Interviewer: The target is a putative RNase H-like HicB family nuclease from Sphaerotilaceae: MSFFIYPVVVDLPTDRTGWAVVVPDLPGCFAGGNSLAEAMAAARGAVIRWVVTARAEGLAVPPPSSIEALQAMPDYRGWVVRTIQVELPD

The starting binder is a nanobody, numbered sequentially along its chain: QVQLVESGGGLVQPGGSLRLSCAASGFTFERAYMNWYRQVPGQGLEWVTSILRGGSVRYADSVKGRFTVSRDNPKSTVSLQMNSLKPEDTGVYYCMAVDFGGSFQQHWGQGTQVTVSS

A model of the two together, with the target as the first chain:
Amino acid sequence: MSFFIYPVVVDLPTDRTGWAVVVPDLPGCFAGGNSLAEAMAAARGAVIRWVVTARAEGLAVPPPSSIEALQAMPDYRGWVVRTIQVELPD
Amino acid sequence: QVQLVESGGGLVQPGGSLRLSCAASGFTFERAYMNWYRQVPGQGLEWVTSILRGGSVRYADSVKGRFTVSRDNPKSTVSLQMNSLKPEDTGVYYCMAVDFGGSFQQHWGQGTQVTVSS
């Protein structure tokens, strides 16, 4: 088992929407919840499923980007940035 | 009940274009992330593009510059304009939605076949 720390961006809720968390290094990996904590927990699960699926398909698992690199990308400018720690099998 | 119905697939020559459409019902469309995935023969399911609830877009590197995703919230549709098509774009294209004002579960369409061949 190894621990990885992925940067994530948070799509803030409104009165009519919940929280969404996007994992930029893992294409198509995002999750949501009724609180930030719930969305972050769901995002950890989404990362694990993403990695398991990628490995089963023989695909490379992208390494985590630095927070600085992520914040420099125009697509994520002004987004709230957090990190998630995931435990992945070796 | 959530339904997603893809259309617009077909046979096209390399260098050609197609426009896919996904008609959605049963959820609050404007609050959802809308996604296109494809299943390429001999490979697993590949993420192609997402359009977020605020209209921000993301693309797989393999399609960036060639594909354009858009959404029409009043009509509850998402579209994928595919230009400069290559044989490696051949596959079944699936629409997927997650309603961030609802259940947060993924909902999938049945797919539409795209074939790029001489």
């Amino acid at each position: 088992m190894s621990f990885f720390i992925y940067p994530v961006v948070v799509d803030l809720p409104t009165d009519r929407t919940g929280w969404a968390v996007v994992v930029p290094d893992l294409p198509g990996c995002f999750a949501g919840g009724n609180s930030l904590a719930e969305a972050m927990a769901a995002a950890r699960g989404a990362v694990i499923r993403w990695v398991v699926t990628a490995r089963a398909e023989g695909l490379a698992v992208p390494p985590p980007s630095s927070i600085e690199a992520l914040q420099a990308m125009p697509d994520y400018r002004g987004w709230v940035v957090r990190t998630i720690q995931v435990e992945l099998p070796d | 009940q959530v339904q997603l119905v893809e259309s617009g697939g077909g046979l096209v020559q390399p260098g050609g274009s197609l426009r896919l459409s996904c008609a959605a019902s049963g959820f609050t469309f404007e609050r959802a992330y809308m996604n296109w995935y494809r299943q390429v023969p001999g490979q697993g399911l590949e993420w192609v593009t997402s359009i977020l609830r605020g209209g921000s877009v993301r693309y797989a590197d393999s399609v960036k510059g060639r594909f354009t995703v858009s959404r029409d919230n009043p009509k509850s549709t998402v579209s994928l304009q595919m230009n400069s098509l290559k044989p490696e774009d051949t596959g079944v294209y699936y629409c997927m939605a997650v309603d961030f004002g609802g259940s947060f579960q993924q909902h999938w369409g049945q797919g539409t076949q795209v074939t790029v061949s001489s």

All structures and binding outcomes here are computed predictions, not assay measurements.

What happens with the binder changes E30D+R31K?

Designer: E30 forms a salt bridge with target R16, while R31 hydrogen-bonds to that residue's backbone and lies against it and T17. The variant is a far poorer predicted binder, with no reliable pose. Both charges are preserved, so side-chain reach or shape may matter here. The starting design remains the baseline.

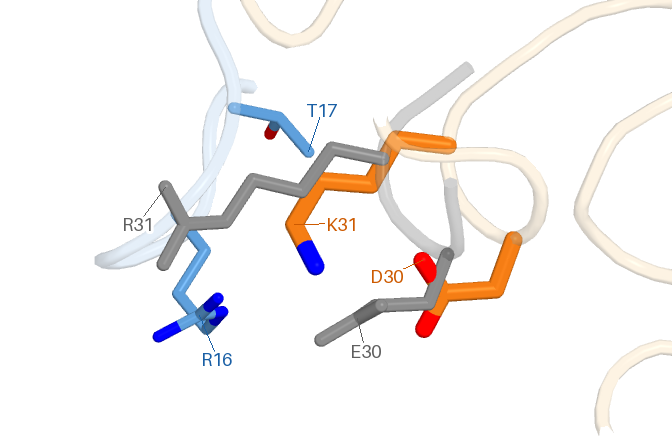
Binder E30D+R31K near target R16 and T17, with old side chains gray, new ones orange and target residues blue. Dashes in these pictures mark polar contacts in a single prediction; the text goes by what most predictions agree on, which may be fewer bonds.

Interviewer: What about S50T+R53Y+F104H?

Designer: S50 grazes target F30. R53 makes a salt bridge with target D11 and hydrogen-bonds to the backbone of D11, L12 and G18. F104 rests on target G18, G32, G33 and N34. This is a much poorer predicted binder, and its placement is uncertain. Tyrosine cannot replace arginine's charge, which is one plausible cause.

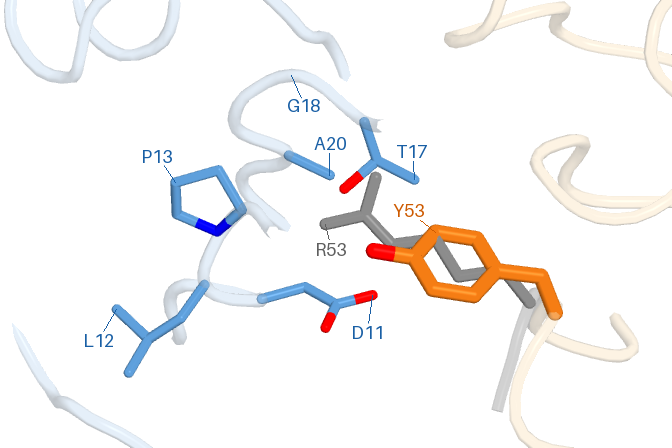
R53Y laid onto the baseline pose, near target D11, L12 and G18.

Interviewer: How does R53H+F100Q fare?

Designer: R53 pairs with target D11. F100 covers target A20, F30, A31 and G32, and its backbone hydrogen-bonds to that of G18. The result is a far poorer predicted binder without a dependable pose. Histidine is short and mostly neutral, and glutamine is polar, so both charge pairing and nonpolar packing may suffer.

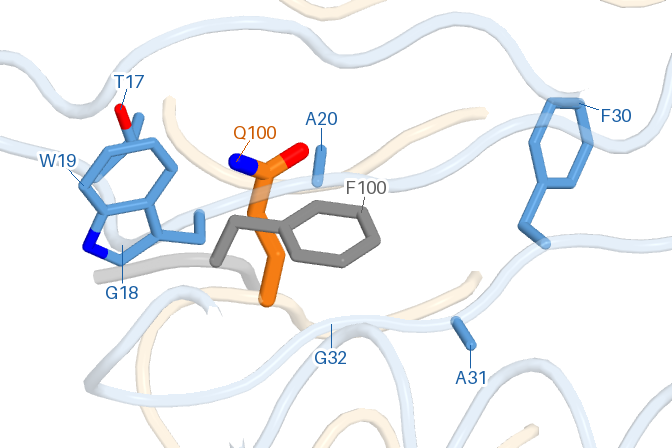
F100Q beside target G18, A20, F30, A31 and G32.

Interviewer: And R58W+V98L+F100I?

Designer: R58 lies against target Y76 and hydrogen-bonds to it, while V98 and F100 both touch target F30. The variant is a poorer predicted binder. No clear pose emerges to explain why, though reshaping neighboring nonpolar side chains could spoil their fit.

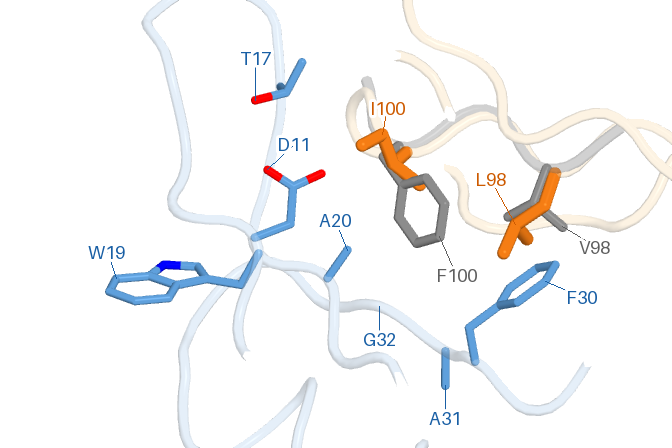
V98L+F100I near target A20, F30 and G32.

Interviewer: What does E30I+R31L do?

Designer: It replaces the charged pair that meets target R16 and T17. That gives a much poorer predicted binder, with no trustworthy placement. This polar target loop probably needs a polar partner, and neither new side chain can form a salt bridge or hydrogen bond.

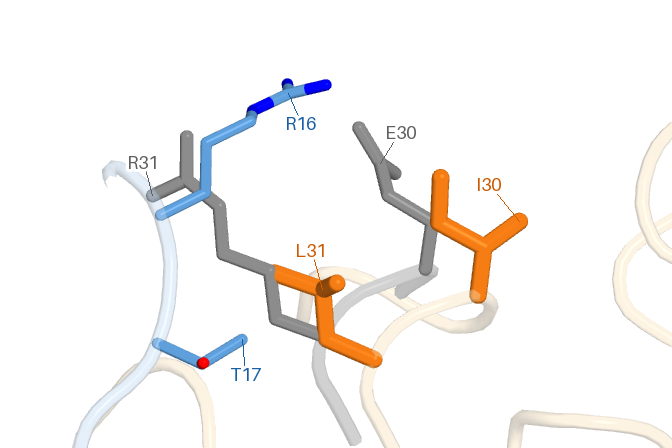
E30I+R31L beside target R16 and T17.

Interviewer: How about Y33S+R53H?

Designer: Y33 hydrogen-bonds to target D11 and sits against D11, A20, V22 and F30, and R53 engages the same aspartate. This variant is a far poorer predicted binder, and its pose is unresolved. The shorter side chains may leave target D11 without partners. The baseline is still the starting design.

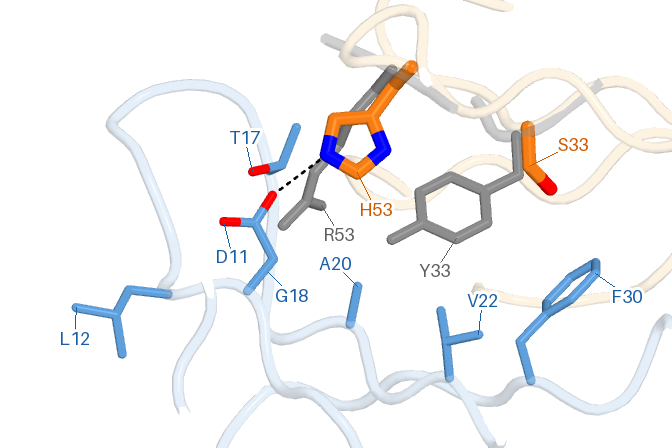
Y33S+R53H around target D11, A20, V22 and F30.

Interviewer: What comes of R31D+G54S+G101A?

Designer: R31 contacts target R16 and T17, G54 has no steady partner, and G101 brushes target R16, T17 and G18. The variant is a far better predicted binder and becomes the baseline.

D31 forms a salt bridge with target R16 and still touches T17. S54 just reaches target W79, and A101 skims target R16 and T17. Binder L52 and S56 gain packing against target F30 and D75, respectively, while binder Y33, N35 and W47 lose theirs against target A20, F30 and G28. Turning a positive charge beside an arginine into a negative one is the likeliest benefit, although the changes come together and none can take sole credit.

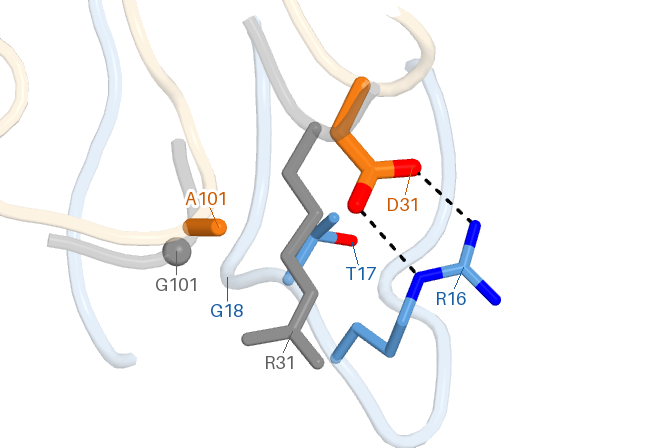
R31D+G101A beside target R16, T17 and G18.

Interviewer: What happens with S56I+V57I?

Designer: S56 touches target D75 and hydrogen-bonds to it, while V57 only grazes it. This is a better predicted binder, so both changes carry forward. I56 gives up the hydrogen bond but lies against target D75, Y76 and W79, and I57 has no lasting contact. A larger nonpolar side chain at 56 seems to suit those aromatic rings, though I57 could contribute indirectly.

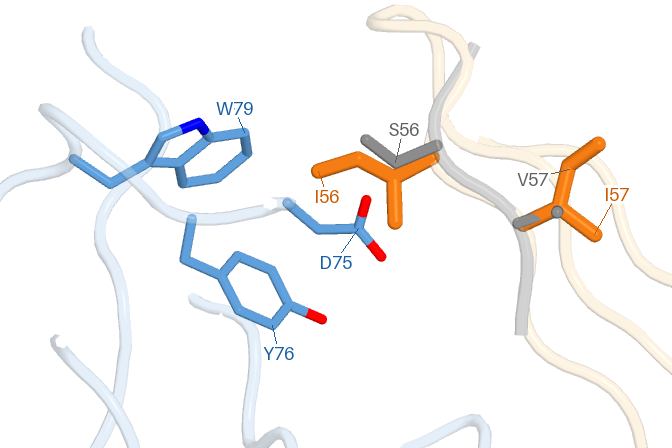
S56I+V57I near target D75, Y76 and W79.

Interviewer: And Y33F+F100I?

Designer: Y33 hydrogen-bonds to target D11 and touches V22 and F30. F100 rests on target A20 and G32, with its backbone bonded to G18. Together the changes make a much poorer predicted binder. F33 packs against target A20, V22 and F30 but has no hydroxyl for D11. I100 touches target T17 in place of its former partners, and nearby packing shifts. Either lost hydrogen bond could matter, as could the missing ring at 100.

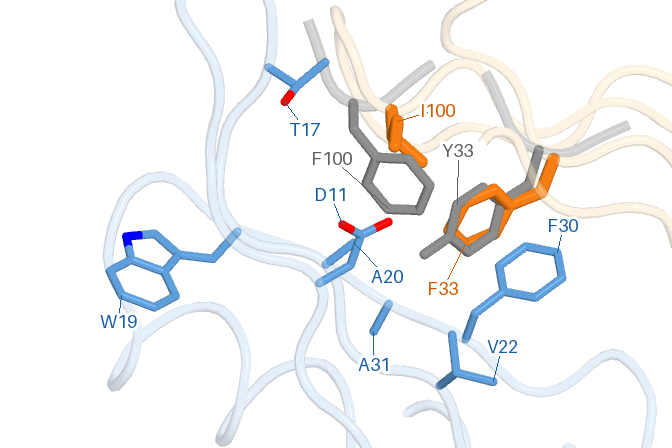
Y33F+F100I among target D11, T17, A20, V22 and F30.

Interviewer: How does Y33H+A101S do?

Designer: Y33 spans target D11, V22 and F30, and A101 lightly touches target R16 and T17. The variant is a far poorer predicted binder. H33 keeps only target F30, while S101 sits much as alanine did. Binder R53 also loses its bond to the target L12 backbone, and S50 its packing against target F30. Histidine probably cannot match tyrosine's reach.

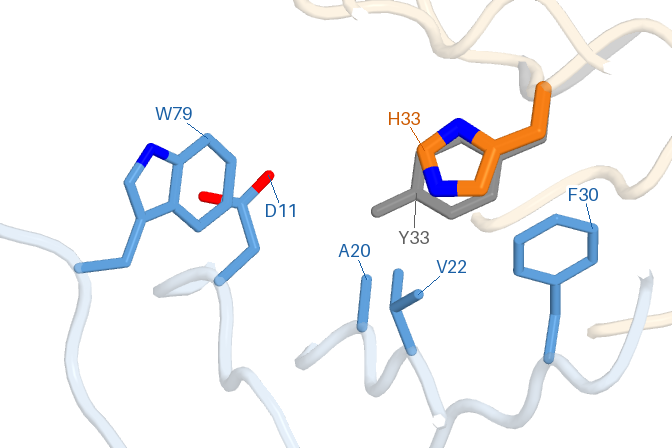
Y33H near target D11, V22 and F30.

Interviewer: What about Y33H+V98A?

Designer: Y33 has those same partners, and V98 makes only glancing contact with target F30. This one is a poorer predicted binder. H33, A98 and binder N35 all pack against target F30, but the bond from position 33 to target D11 is gone, as are R53's bonds to target L12 and T17. The added packing apparently cannot make up for the polar losses.

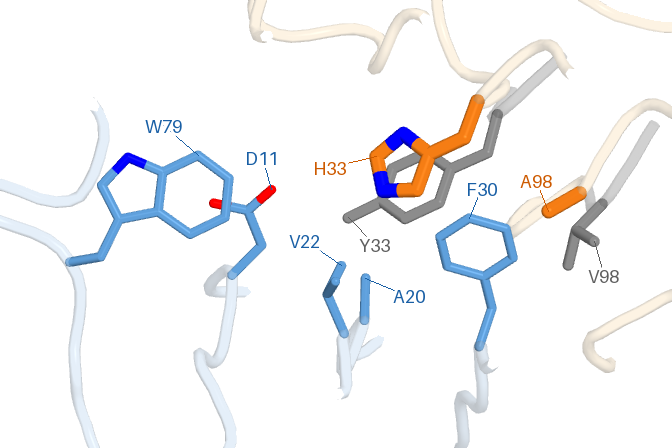
Y33H+V98A beside target D11, V22 and F30.

Interviewer: And Y33H+A101S+S103G?

Designer: Y33 bonds to target D11, A101 skims target R16 and T17, and S103 has no consistent partner. The combination is a much poorer predicted binder. H33 again retains only target F30, S101 stays peripheral, and G103 brushes target G32, G33 and N34. R53 loses its bond to target L12 in each of these H33 variants, suggesting that the tyrosine helps position it.

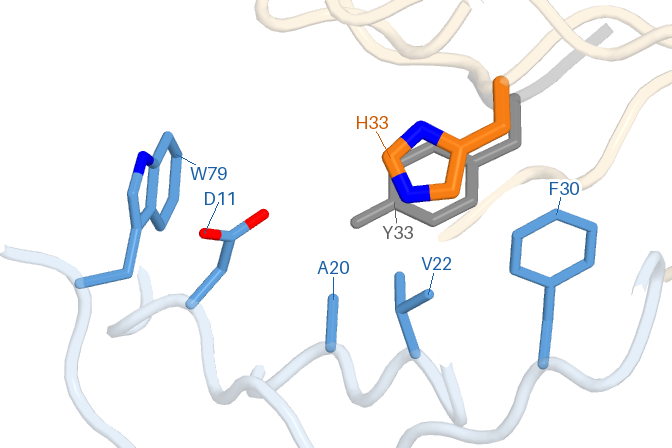
Y33H with target D11, A20, V22 and F30.

Interviewer: What does R53Y+I56N give?

Designer: R53 pairs with target D11 and hydrogen-bonds to T17 and the L12 backbone. I56 covers target D75, Y76 and W79. The outcome is a far poorer predicted binder with no reliable pose. Removing a charge at one patch and nonpolar surface at another could weaken both.

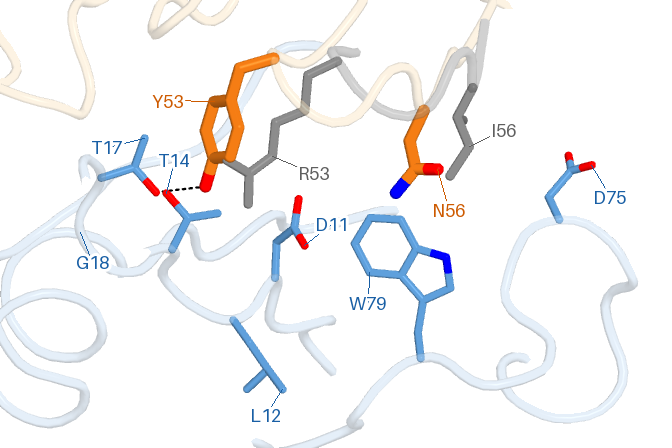
R53Y+I56N near target D11, L12, T17, D75 and W79.

Interviewer: How about N35R+S50A?

Designer: N35 grazes target F30, and S50 sits against it. This variant is a much poorer predicted binder and cannot be placed with confidence. A long, charged arginine may fit badly beside that ring, though the loss of serine's hydroxyl could also count.

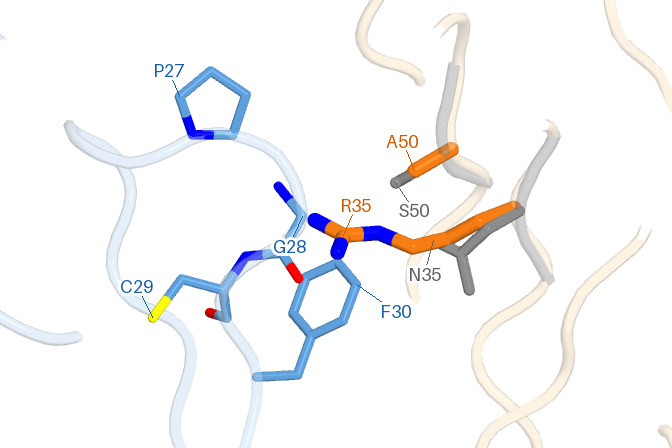
N35R+S50A laid onto the baseline pose, near target P27, G28 and F30.

Interviewer: What comes of T28I+S103G?

Designer: T28 just reaches target R16, and S103 has no steady contact. The variant is a better predicted binder and becomes the baseline. I28 packs against target R16, and G103 makes a backbone hydrogen bond to target N34. F104 trades target G18, G33 and N34 for F30, while binder W47 gains target G28 and F100 gains target T17.

Glycine's flexibility may let the loop settle differently, and isoleucine may suit arginine's hydrocarbon stem. Neither effect is isolated, and S103G did not rescue the earlier variant carrying Y33H.

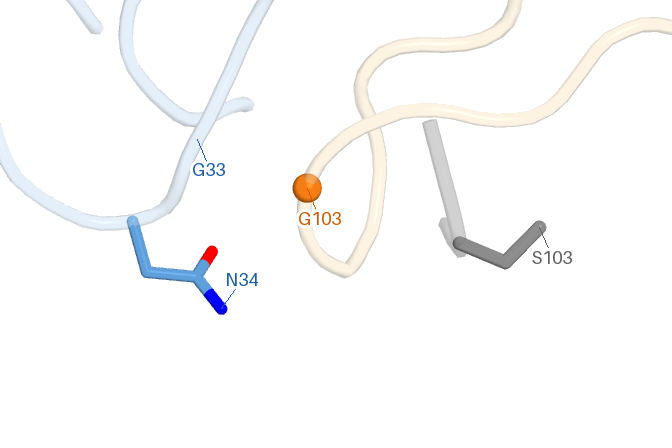
S103G near target G33 and N34, with the old binder laid onto the new pose.

Interviewer: And D31L+S50G?

Designer: D31 forms the salt bridge with target R16 and touches T17, while S50 meets target F30. This is a far poorer predicted binder, with an uncertain pose. Leucine cannot pair with a charge and glycine has no side chain to pack, so either may be responsible.

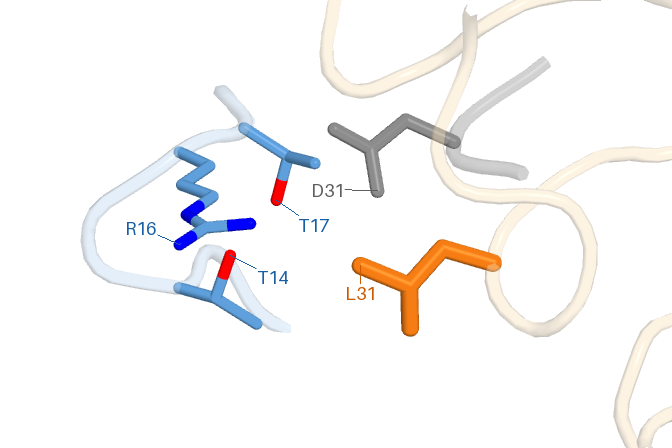
D31L beside target T14, R16 and T17.

Interviewer: What happens with D31R+G103S?

Designer: D31 pairs with target R16, and G103 bonds to target N34. Restoring the starting residues yields a much poorer predicted binder without a dependable placement. That fits charge repulsion near target R16 and a less flexible binder loop, but does not separate them.

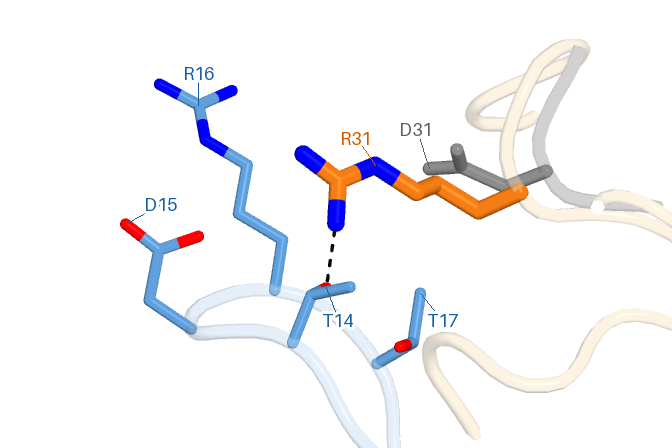
D31R near target D15, R16 and T17.

Interviewer: How does R53Y+G103H+F104Y fare?

Designer: R53 engages target D11, L12 and T17, G103 bonds to target N34, and F104 lies on target F30, A31 and G32. The variant is a far poorer predicted binder, with no clear pose. Losing arginine's charge is a plausible cause, and the added bulk at 103 and 104 may crowd the target strand.

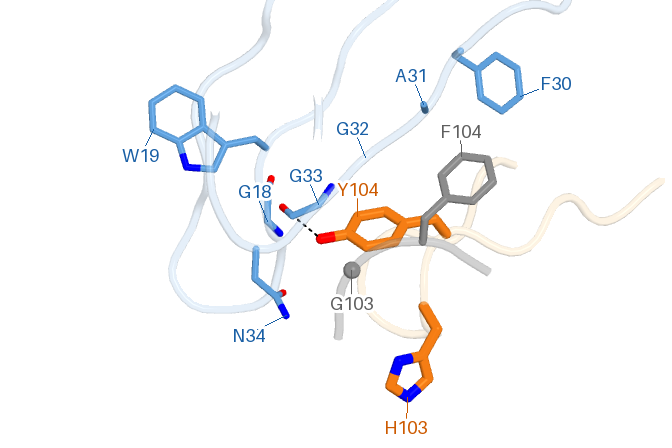
G103H+F104Y along target F30, A31, G32, G33 and N34.

Interviewer: Which design comes out best overall?

Designer: The one carrying T28I+R31D+G54S+S56I+V57I+G101A+S103G. It is a far better predicted binder than the start, and its interface is modelled with confidence.

Its sequence is: QVQLVESGGGLVQPGGSLRLSCAASGFIFEDAYMNWYRQVPGQGLEWVTSILRSGIIRYADSVKGRFTVSRDNPKSTVSLQMNSLKPEDTGVYYCMAVDFAGGFQQHWGQGTQVTVSS

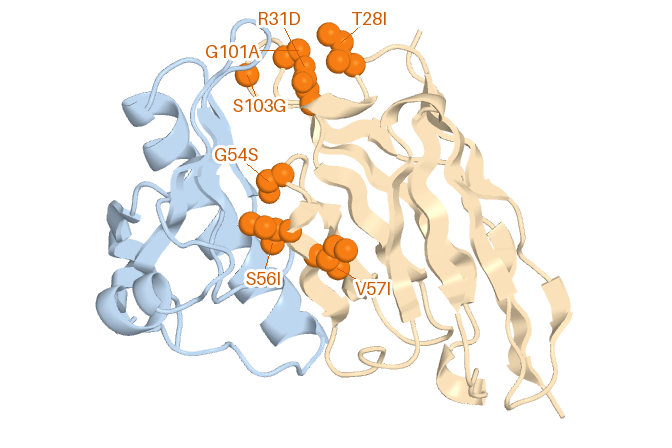
The whole final complex, with the target pale blue, the binder pale orange and side chains that differ from the start as orange spheres.

Interviewer: What does this target want from a binder?

Designer: The predictions favor complementary charges, with aspartate at binder position 31 for target R16 and arginine at 53 for target D11 and the nearby loop. They also favor tyrosine at 33, whose hydroxyl can reach target D11 while its ring meets V22 and F30.

Around that polar core, they favor close packing. Binder F100 and F104 cover the target strands around A20 and F30 to G32, while the small S50 and nonpolar L52 meet target F30. Isoleucine at 56 suits target Y76 and W79, isoleucine at 28 lies against target R16, and glycine at 103 offers its backbone to target N34. Binder W47 and R58 add contacts with the target loop from P24 to G28.

The predictions disfavor variants with a positive or nonpolar residue at 31, a replacement for Y33, R53 or F100, or arginine at 35. Because every variant combines changes, each of these single-position preferences remains an inference.